Redesigning a minibinder against a ribonuclease P protein

The target is the ribonuclease P protein component from an unclassified Rickettsiales bacterium.

Target sequence: MSLNKIKKNSDYALVFKHGKYLNLESFTIQYYNKTSTNLHKSTRFGIIASRKVGNSIKRNLAKRRIRALIVSLQSLFQNGYDYILIAKKKVIDMKFDCLSLELSNGLKKIKLIEK

Starting binder, 94 residues: EEEEEEEEEEESEEQRKFDKMREELEEGMEELIELLEEFKKHGKRDPGFLEEIDDDFKLLFAIAAREDLAENFGGNEDGREFIRKLEELMKELD

Co-folded model of the target and the binder:
């Protein structure tokens, strides 16, 4: 699996400071539209799993599940955006189909907001 | 004028909520700074430890930068300094 990752902390900061967010039950979606900037325009992804999620085993599981969700729903992510998915504890125990539905509905909502 | 008292109570409650969140964010930052200093003193102890600290800083920044909270923090120098300090610490983790 190869996702185009956000690598610099300064780029994370741009998403947090200038982007928007959508708060869901299993995660928060942070998103930043780069199309009006001179920044690299390919869509990139960040995944955050803090100690609020659990121990290192649970945090790694959360990141794996979120990576799988991004891959399975990649066509719903808009071109020219940086996305950061922030795991909540429910990511670990929720059925994958429920997570997929939650994320897909969230991405569709973001698409309507960003029109 | 009589409605001012009710509006002052609502504003005071909102201010109390923001003050509590500010205190929690500052406490979280102090904890993370202590963890970072411990990591620097003792070198790498666990391959995942640096990622754990990094993600905790990023989460703290994302919360502090929320639109309504950021306006209350960003409305004074202490809030701006808090966000700048988080940004600097995140750069150190690169």
């Amino acid at each position: 699996m190869s996702l185009n990752k956000i690598k610099k902390n300064s780029d994370y900061a741009l998403v947090f400071k200038h982007g928007k967010y959508l708060n869901l039950e299993s995660f928060t979606i942070q998103y930043y539209n780069k199309t009006s900037t001179n920044l690299h325009k390919s869509t990139r992804f960040g995944i955050i799993a803090s100690r609020k999620v659990g121990n290192s085993i649970k945090r790694n599981l959360a990141k794996r599940r979120i990576r799988a969700l991004i891959v399975s729903l990649q066509s719903l992510f808009q071109n020219g955006y940086d996305y950061i998915l922030i795991a909540k504890k429910k990511v670990i125990d929720m059925k994958f189909d429920c997570l997929s539905l939650e994320l897909s509905n969230g991405l569709k909502k973001i698409k309507l907001i960003e029109k | 004028e009589e409605e001012e008292e009710e509006e002052e109570e609502e504003e005071s409650e909102e201010q109390r909520k923001f003050d509590k969140m500010r205190e929690e964010l500052e406490e979280g930052m102090e904890e993370l700074i202590e963890l970072l200093e411990e990591f620097k003193k003792h070198g790498k102890r666990d391959p995942g430890f640096l990622e754990e600290i990094d993600d905790d800083f990023k989460l703290l920044f994302a919360i502090a930068a929320r639109e309504d909270l950021a306006e209350n923090f960003g409305g004074n120098e202490d809030g701006r300094e808090f966000i700048r300090k988080l940004e600097e610490l995140m750069k150190e983790l690169d």

Nothing here was tested at the bench; every structure and every effect on binding is a model's prediction.

The first step applies E31A/L35F/M90I to the starting binder, our initial parent. In helix 1, Glu31 forms a salt bridge with target Arg51, which Leu35 grazes. In helix 3, Met90 packs against target Asn9 and hydrogen-bonds to it through the backbone. Predicted binding after these changes is much weaker, and the parent stays. No reliable bound arrangement emerges, and we cannot separate the lost charge from the altered packing.

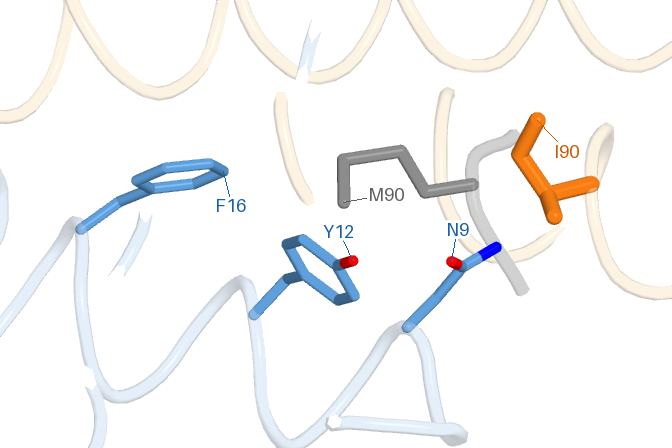
M90I on the parent's pose near target Asn9, Tyr12 and Phe16, with the old side chain gray, the new one orange and target residues blue. In every panel, a dashed line is a polar contact in that particular model; a bond that most other predictions lack is treated as absent in the text.

Next, A62M replaces a helix 2 alanine that rests against target Phe16. The mutant shows diminished binding in the model and is dropped. Methionine keeps Phe16 and reaches target Gln30 and Ile86, but binder Glu52 loses its packing on target Arg59, and binder Leu59 on target Ser50. The added bulk may disturb how the helix sits.

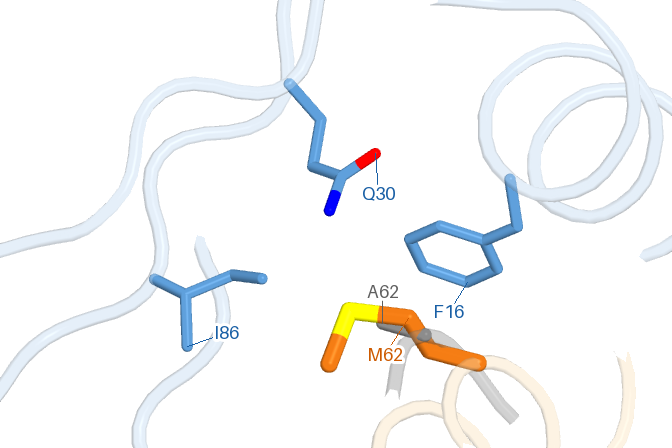
A62M with target Phe16, Gln30 and Ile86.

D56W/M90I revisits Met90, beside target Asn9, and replaces Asp56 of helix 2, which holds target Arg51 by packing, a salt bridge and a hydrogen bond to its backbone. After these changes, the binder is expected to bind far more loosely, so we keep the parent. The model cannot place the variant with confidence. Tryptophan cannot reproduce aspartate's charge pairing, though M90I may also contribute.

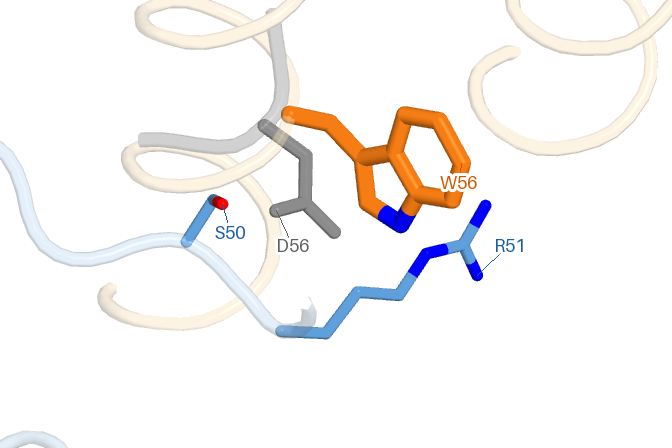
D56W on the parent's pose, with target Ser50 and Arg51.

A62K returns to the alanine facing target Phe16. Computed affinity decreases sharply relative to the parent, and the change is discarded. No convincing complex forms, plausibly because a long, charged side chain fits poorly in a snug, largely nonpolar site.

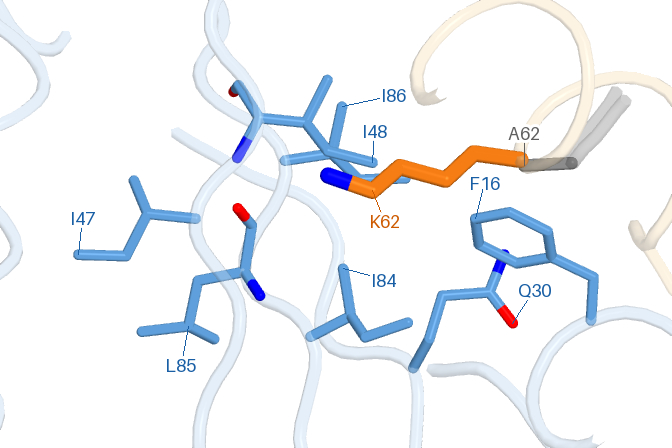
A62K on the parent's pose, near target Phe16, Gln30, Ile48 and Ile86.

E52N alters a helix 2 glutamate that packs against target Arg59 and forms a salt bridge with it. In our computational screen, it is predicted to strengthen binding, and the variant becomes the parent. Asn52 hydrogen-bonds to target Ser56 and keeps Arg59 through packing and a backbone hydrogen bond. Binder Asp56 switches its salt bridge from target Arg51 to Arg59, binder Glu51 pairs with target Lys63, and binder Leu59 reaches target Ile86. The shorter, neutral side chain seems to let neighboring acids find new partners.

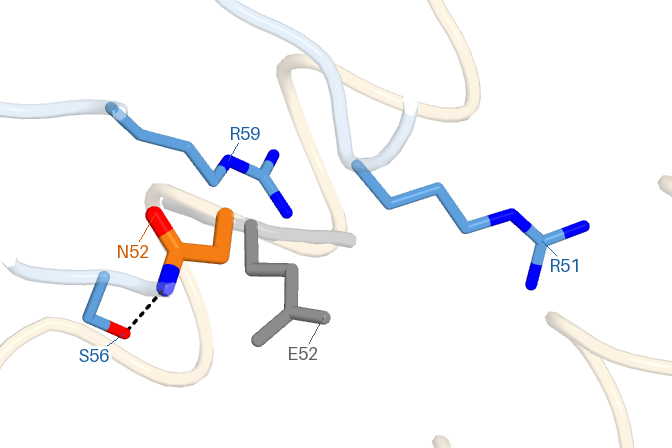
E52N with target Arg51, Ser56 and Arg59.

G28D/A65Y changes Gly28 in helix 1, which only skims target Arg51, and Ala65 in helix 2, which lies against target Phe16. Modelled binding after this step is stronger, and both changes are carried forward. Asp28 forms a salt bridge with Arg51, while Tyr65 covers Phe16 and target Lys17. These gains apparently outweigh the loss of binder Leu59's packing on target Ile86, Phe61's on Lys17, and a hydrogen bond from Asp94 to target Asn9. Either change could deserve the credit.

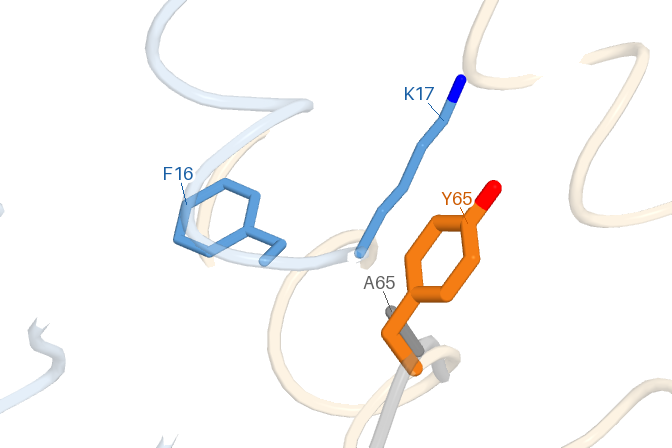
A65Y with target Phe16 and Lys17.

E31I/F49L/L59A involves Glu31, paired with target Arg51, and two helix 2 residues: Phe49, which has no lasting target contact, and Leu59, which packs on target Ser50 and Lys52. The mutant's predicted binding is diminished, and the parent stands. Ile31 merely brushes Arg51, Ala59 hardly reaches target Ile48 and Ser50, and Leu49 stays out of contact. Losing a salt bridge and some packing together is a likely explanation.

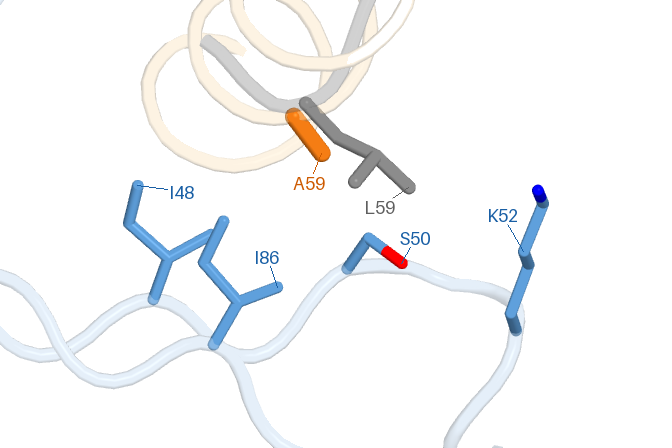
L59A with target Ile48, Ser50, Lys52 and Ile86.

E31I/K58L again replaces Glu31, the partner of target Arg51, along with Lys58 in helix 2, which hydrogen-bonds to target Asn9 and packs against target Tyr12, Phe16 and Ile48. After this pair, the binder is predicted to bind much more loosely, and neither change is kept. Its placement becomes uncertain. Since the previous variant still docked with E31I, suspicion falls on K58L.

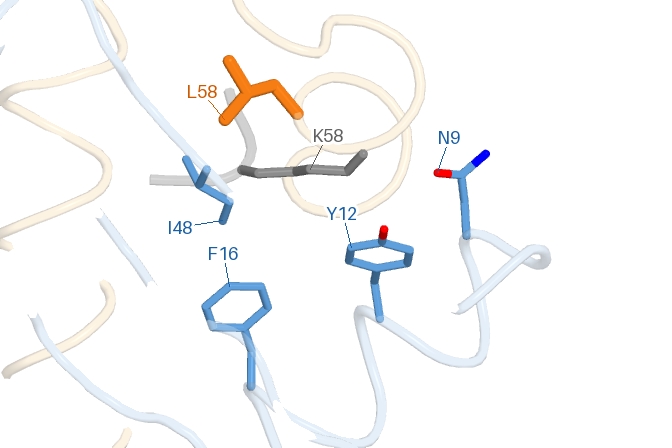
K58L with target Asn9, Tyr12, Phe16 and Ile48.

M90G removes the helix 3 side chain that packs on target Asn9. With the parent as reference, modelled affinity decreases steeply, so methionine stays. Gly90 makes no steady contact, losing even the backbone hydrogen bond. The side chain probably helps position that backbone, and glycine may also loosen the helix.

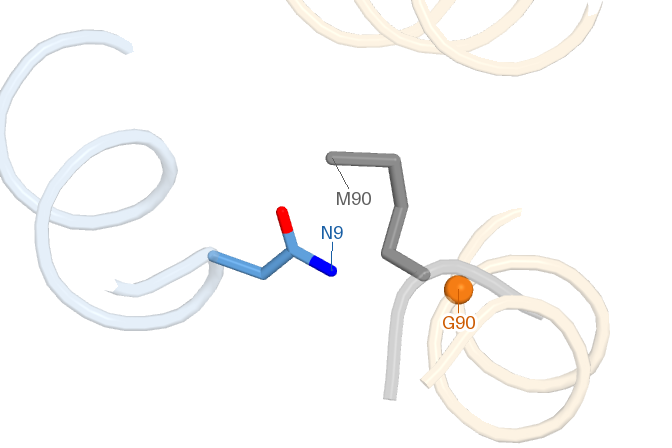
M90G with target Asn9.

D56E/A62N changes Asp56, which bridges to target Arg59, packs on target Arg51 and bonds to its backbone, and Ala62, which faces target Phe16. Our screen predicts that the pair greatly weakens binding, and it is set aside. No dependable complex results. Glutamate keeps the charge but may overreach, while asparagine brings polar bulk to a site where larger residues have already cost predicted binding.

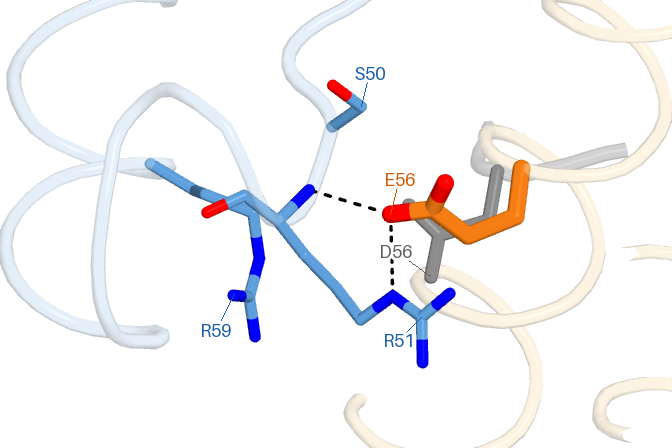
D56E with target Ser50, Arg51 and Arg59.

K58L now appears alone, replacing the lysine that bonds to target Asn9 and lies along target Tyr12, Phe16 and Ile48. Predicted binding is far weaker, and the parent is retained. This change suffices to leave the binder without a well-defined position. Lysine probably suits the site because its long carbon chain packs while its amino group donates a hydrogen bond; the shorter, branched leucine can offer only packing.

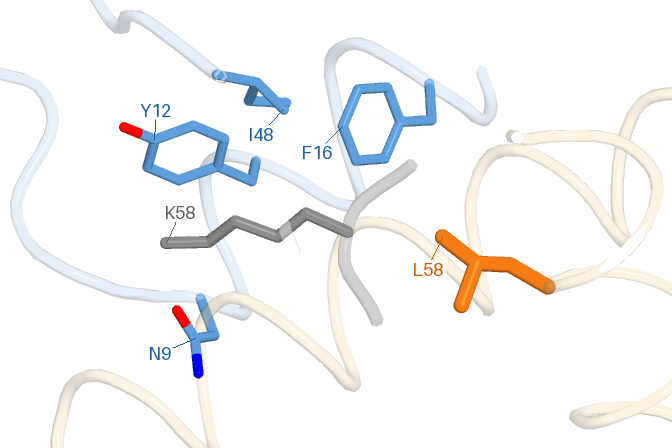
K58L on the parent's pose, with target Asn9, Tyr12, Phe16 and Ile48.

E2D/F61M/D94E spans the binder. Glu2 in helix 1 has no steady target contact, Phe61 in helix 2 packs on target Ala13 and Phe16, and the terminal Asp94 packs on target Asn9 and bonds to its backbone. The mutant shows enhanced binding in the model and becomes the parent. Asp2 remains out of contact, Met61 keeps the same partners, and Glu94 gives up the hydrogen bond but packs on target Lys8 as well as Asn9. Glutamate's reach or methionine's flexibility may help, but the contacts do not settle which.

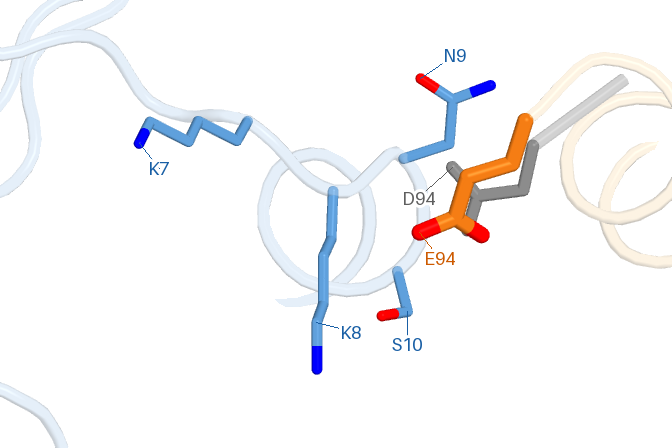
D94E with target Lys7, Lys8, Asn9 and Ser10.

G48E/D54V/M90G alters Gly48, a loop residue without steady target contact, and two partners of target Asn9: Asp54 of helix 2, which hydrogen-bonds to it, and Met90. After these changes, the binder is expected to bind much more loosely, and we keep none. Glu48 bonds to target Asn60, and binder Glu94 to the backbone of target Asn9 and Ser10, but Val54 and Gly90 scarcely reach Asn9. Binder Lys58 loses its Asn9 bond and its packing on target Phe16, and binder Leu32 leaves target Arg51. The new bonds apparently cannot compensate, and M90G was already costly alone.

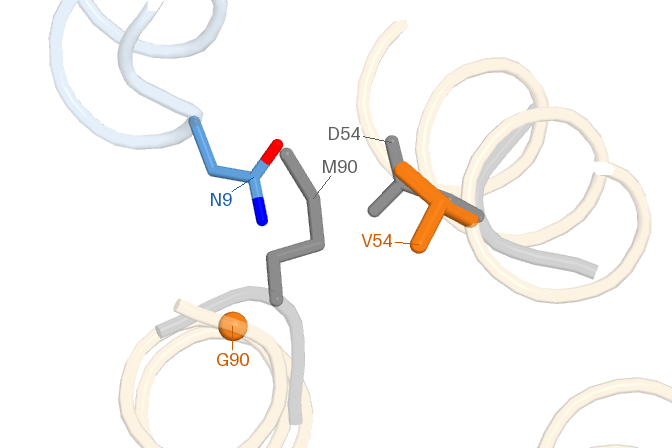
M90G and D54V with target Asn9.

K58L/M90G replaces two residues that meet target Asn9, the lysine also packing on target Tyr12, Phe16 and Ile48. Computed affinity decreases greatly against the parent, which stays. The model finds no trustworthy arrangement, consistent with each change's effect alone.

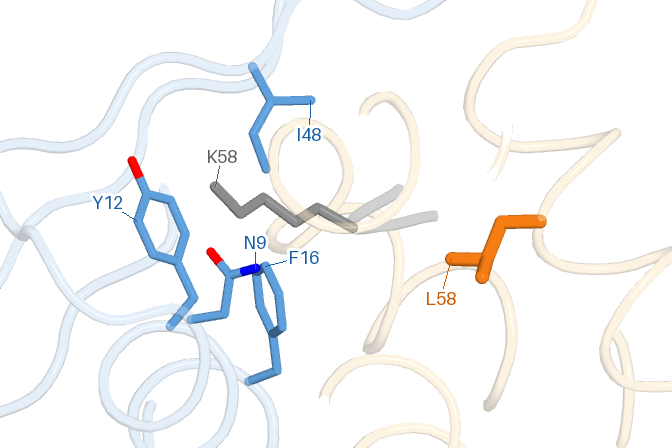
K58L on the parent's pose, beside target Asn9, Tyr12, Phe16 and Ile48.

E51D/L93H shortens Glu51 of helix 2, paired with target Lys63, and replaces Leu93 of helix 3, which grazes target Asn9. In our screen, this step is predicted to weaken binding considerably and is not adopted. Neither new residue holds a contact, and the binder shifts: its Leu32 loses packing on target Arg51, Asp54 its bond to Asn9, and Asp56 its packing on target Ser50. Aspartate may be too short to reach Lys63, although histidine could also drive the shift.

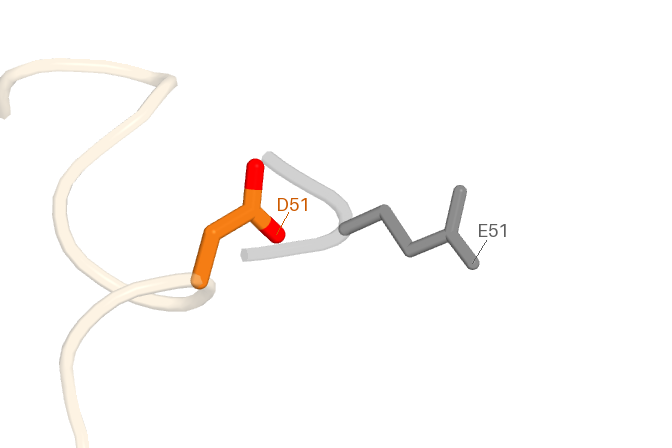
E51D with the parent laid onto the variant's pose, and no target residue near enough to draw.

G48E/K58L combines a change at the noncontacting loop glycine with replacement of the lysine lying against target Asn9, Tyr12, Phe16 and Ile48. Modelled binding is much weaker, so the parent remains. The complex is again poorly defined, which K58L alone could explain.

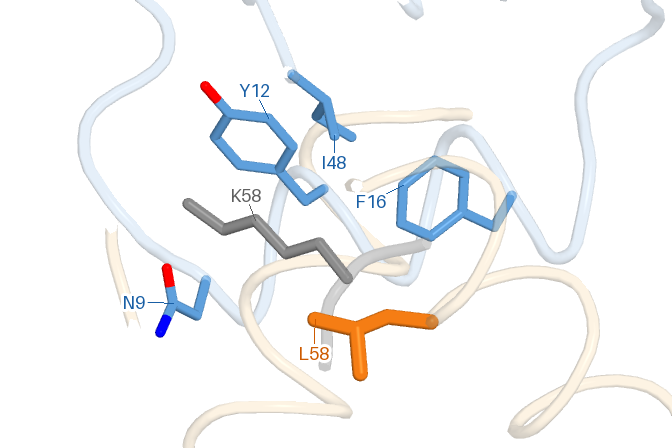
K58L laid onto the parent's pose among target Asn9, Tyr12, Phe16 and Ile48.

L32T changes a helix 1 leucine that packs against target Arg51. The mutant's predicted binding is diminished, and leucine stays. Thr32 hydrogen-bonds to Arg51, and binder Asp56 regains a salt bridge to that arginine while binder Asp28 loses its own. Binder Glu94 also bonds to the backbone of target Asn9. Nonpolar support for the arginine, together with the Asp28 pairing, seems worth more than these new polar contacts.

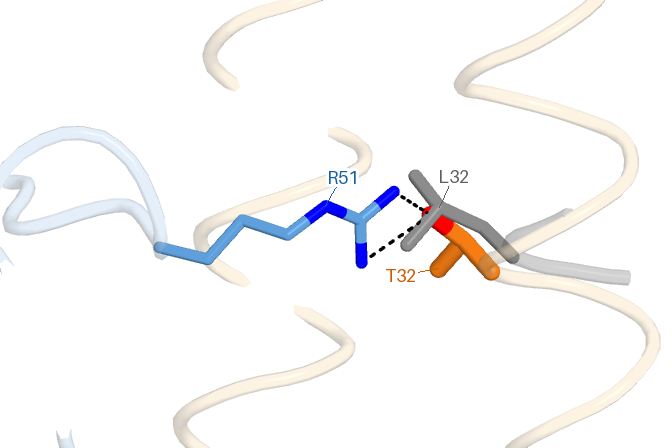
L32T with target Arg51.

D46L/A62I replaces Asp46, a loop residue just touching target Ser56, and Ala62, against target Phe16. After these changes, the binder is predicted to bind far more loosely, and both are dropped. No credible docking emerges. Crowding by the branched isoleucine would fit the other results at position 62, but D46L is untested alone.

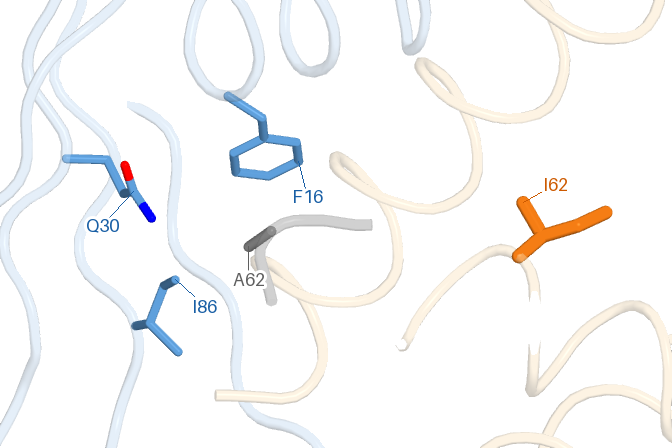
A62I on the parent's pose, with target Phe16, Gln30 and Ile86.

E51N/K58E changes Glu51, paired with target Lys63, and Lys58, which contacts target Asn9, Tyr12, Phe16 and Ile48. Predicted affinity decreases sharply from the parent's, and the variant is discarded. Its position cannot be modelled reliably. Asparagine cannot form the salt bridge, and glutamate lacks lysine's reach and hydrogen-bond donor, so either could be responsible.

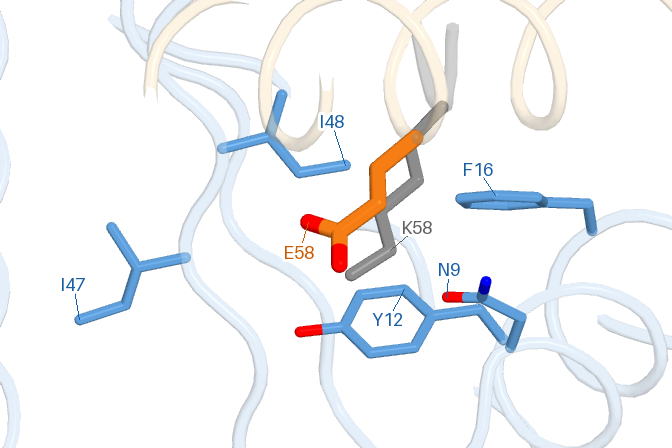
K58E with target Asn9, Tyr12, Phe16, Ile47 and Ile48.

The best design overall carries E2D/G28D/E52N/F61M/A65Y/D94E. It is predicted to bind far better than the starting binder, with a confidently modelled interface.

Final sequence: EDEEEEEEEEESEEQRKFDKMREELEEDMEELIELLEEFKKHGKRDPGFLENIDDDFKLLMAIAYREDLAENFGGNEDGREFIRKLEELMKELE

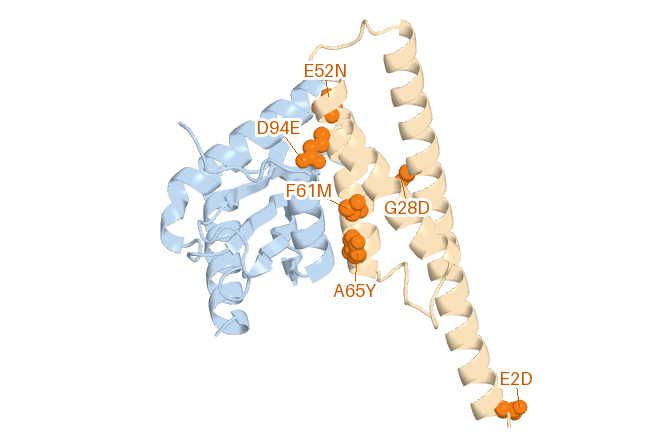
The final complex, with the target pale blue, the binder pale orange and side chains that differ from the start as orange spheres.

The predictions favor a binder whose helix 2 carries most of the interface, offering acids to the target's basic residues. Binder Glu51 and Asp55 pair with target Lys63, and binder Asp56 with target Arg59, while position 52 does better with a neutral asparagine that bonds to target Ser56. From helix 1, Asp28 and Glu31 pair with target Arg51, supported by nonpolar Leu32. Binder Leu59 adds packing on target Ser50 and Lys52.

Around target Phe16, the predictions favor a small alanine at binder position 62, with room for methionine at 61 and tyrosine at 65. Target Asn9 is best served by binder Lys58, which both packs and hydrogen-bonds, and Met90, with Asp54 and Glu94 alongside. The predictions argue most directly against enlarging Ala62, replacing Lys58 with leucine, stripping the Met90 side chain, or trading Leu32's packing for a hydrogen bond. Changes to the acids at 31, 51, 54 and 56 also look unfavorable, though each was tried only alongside other changes.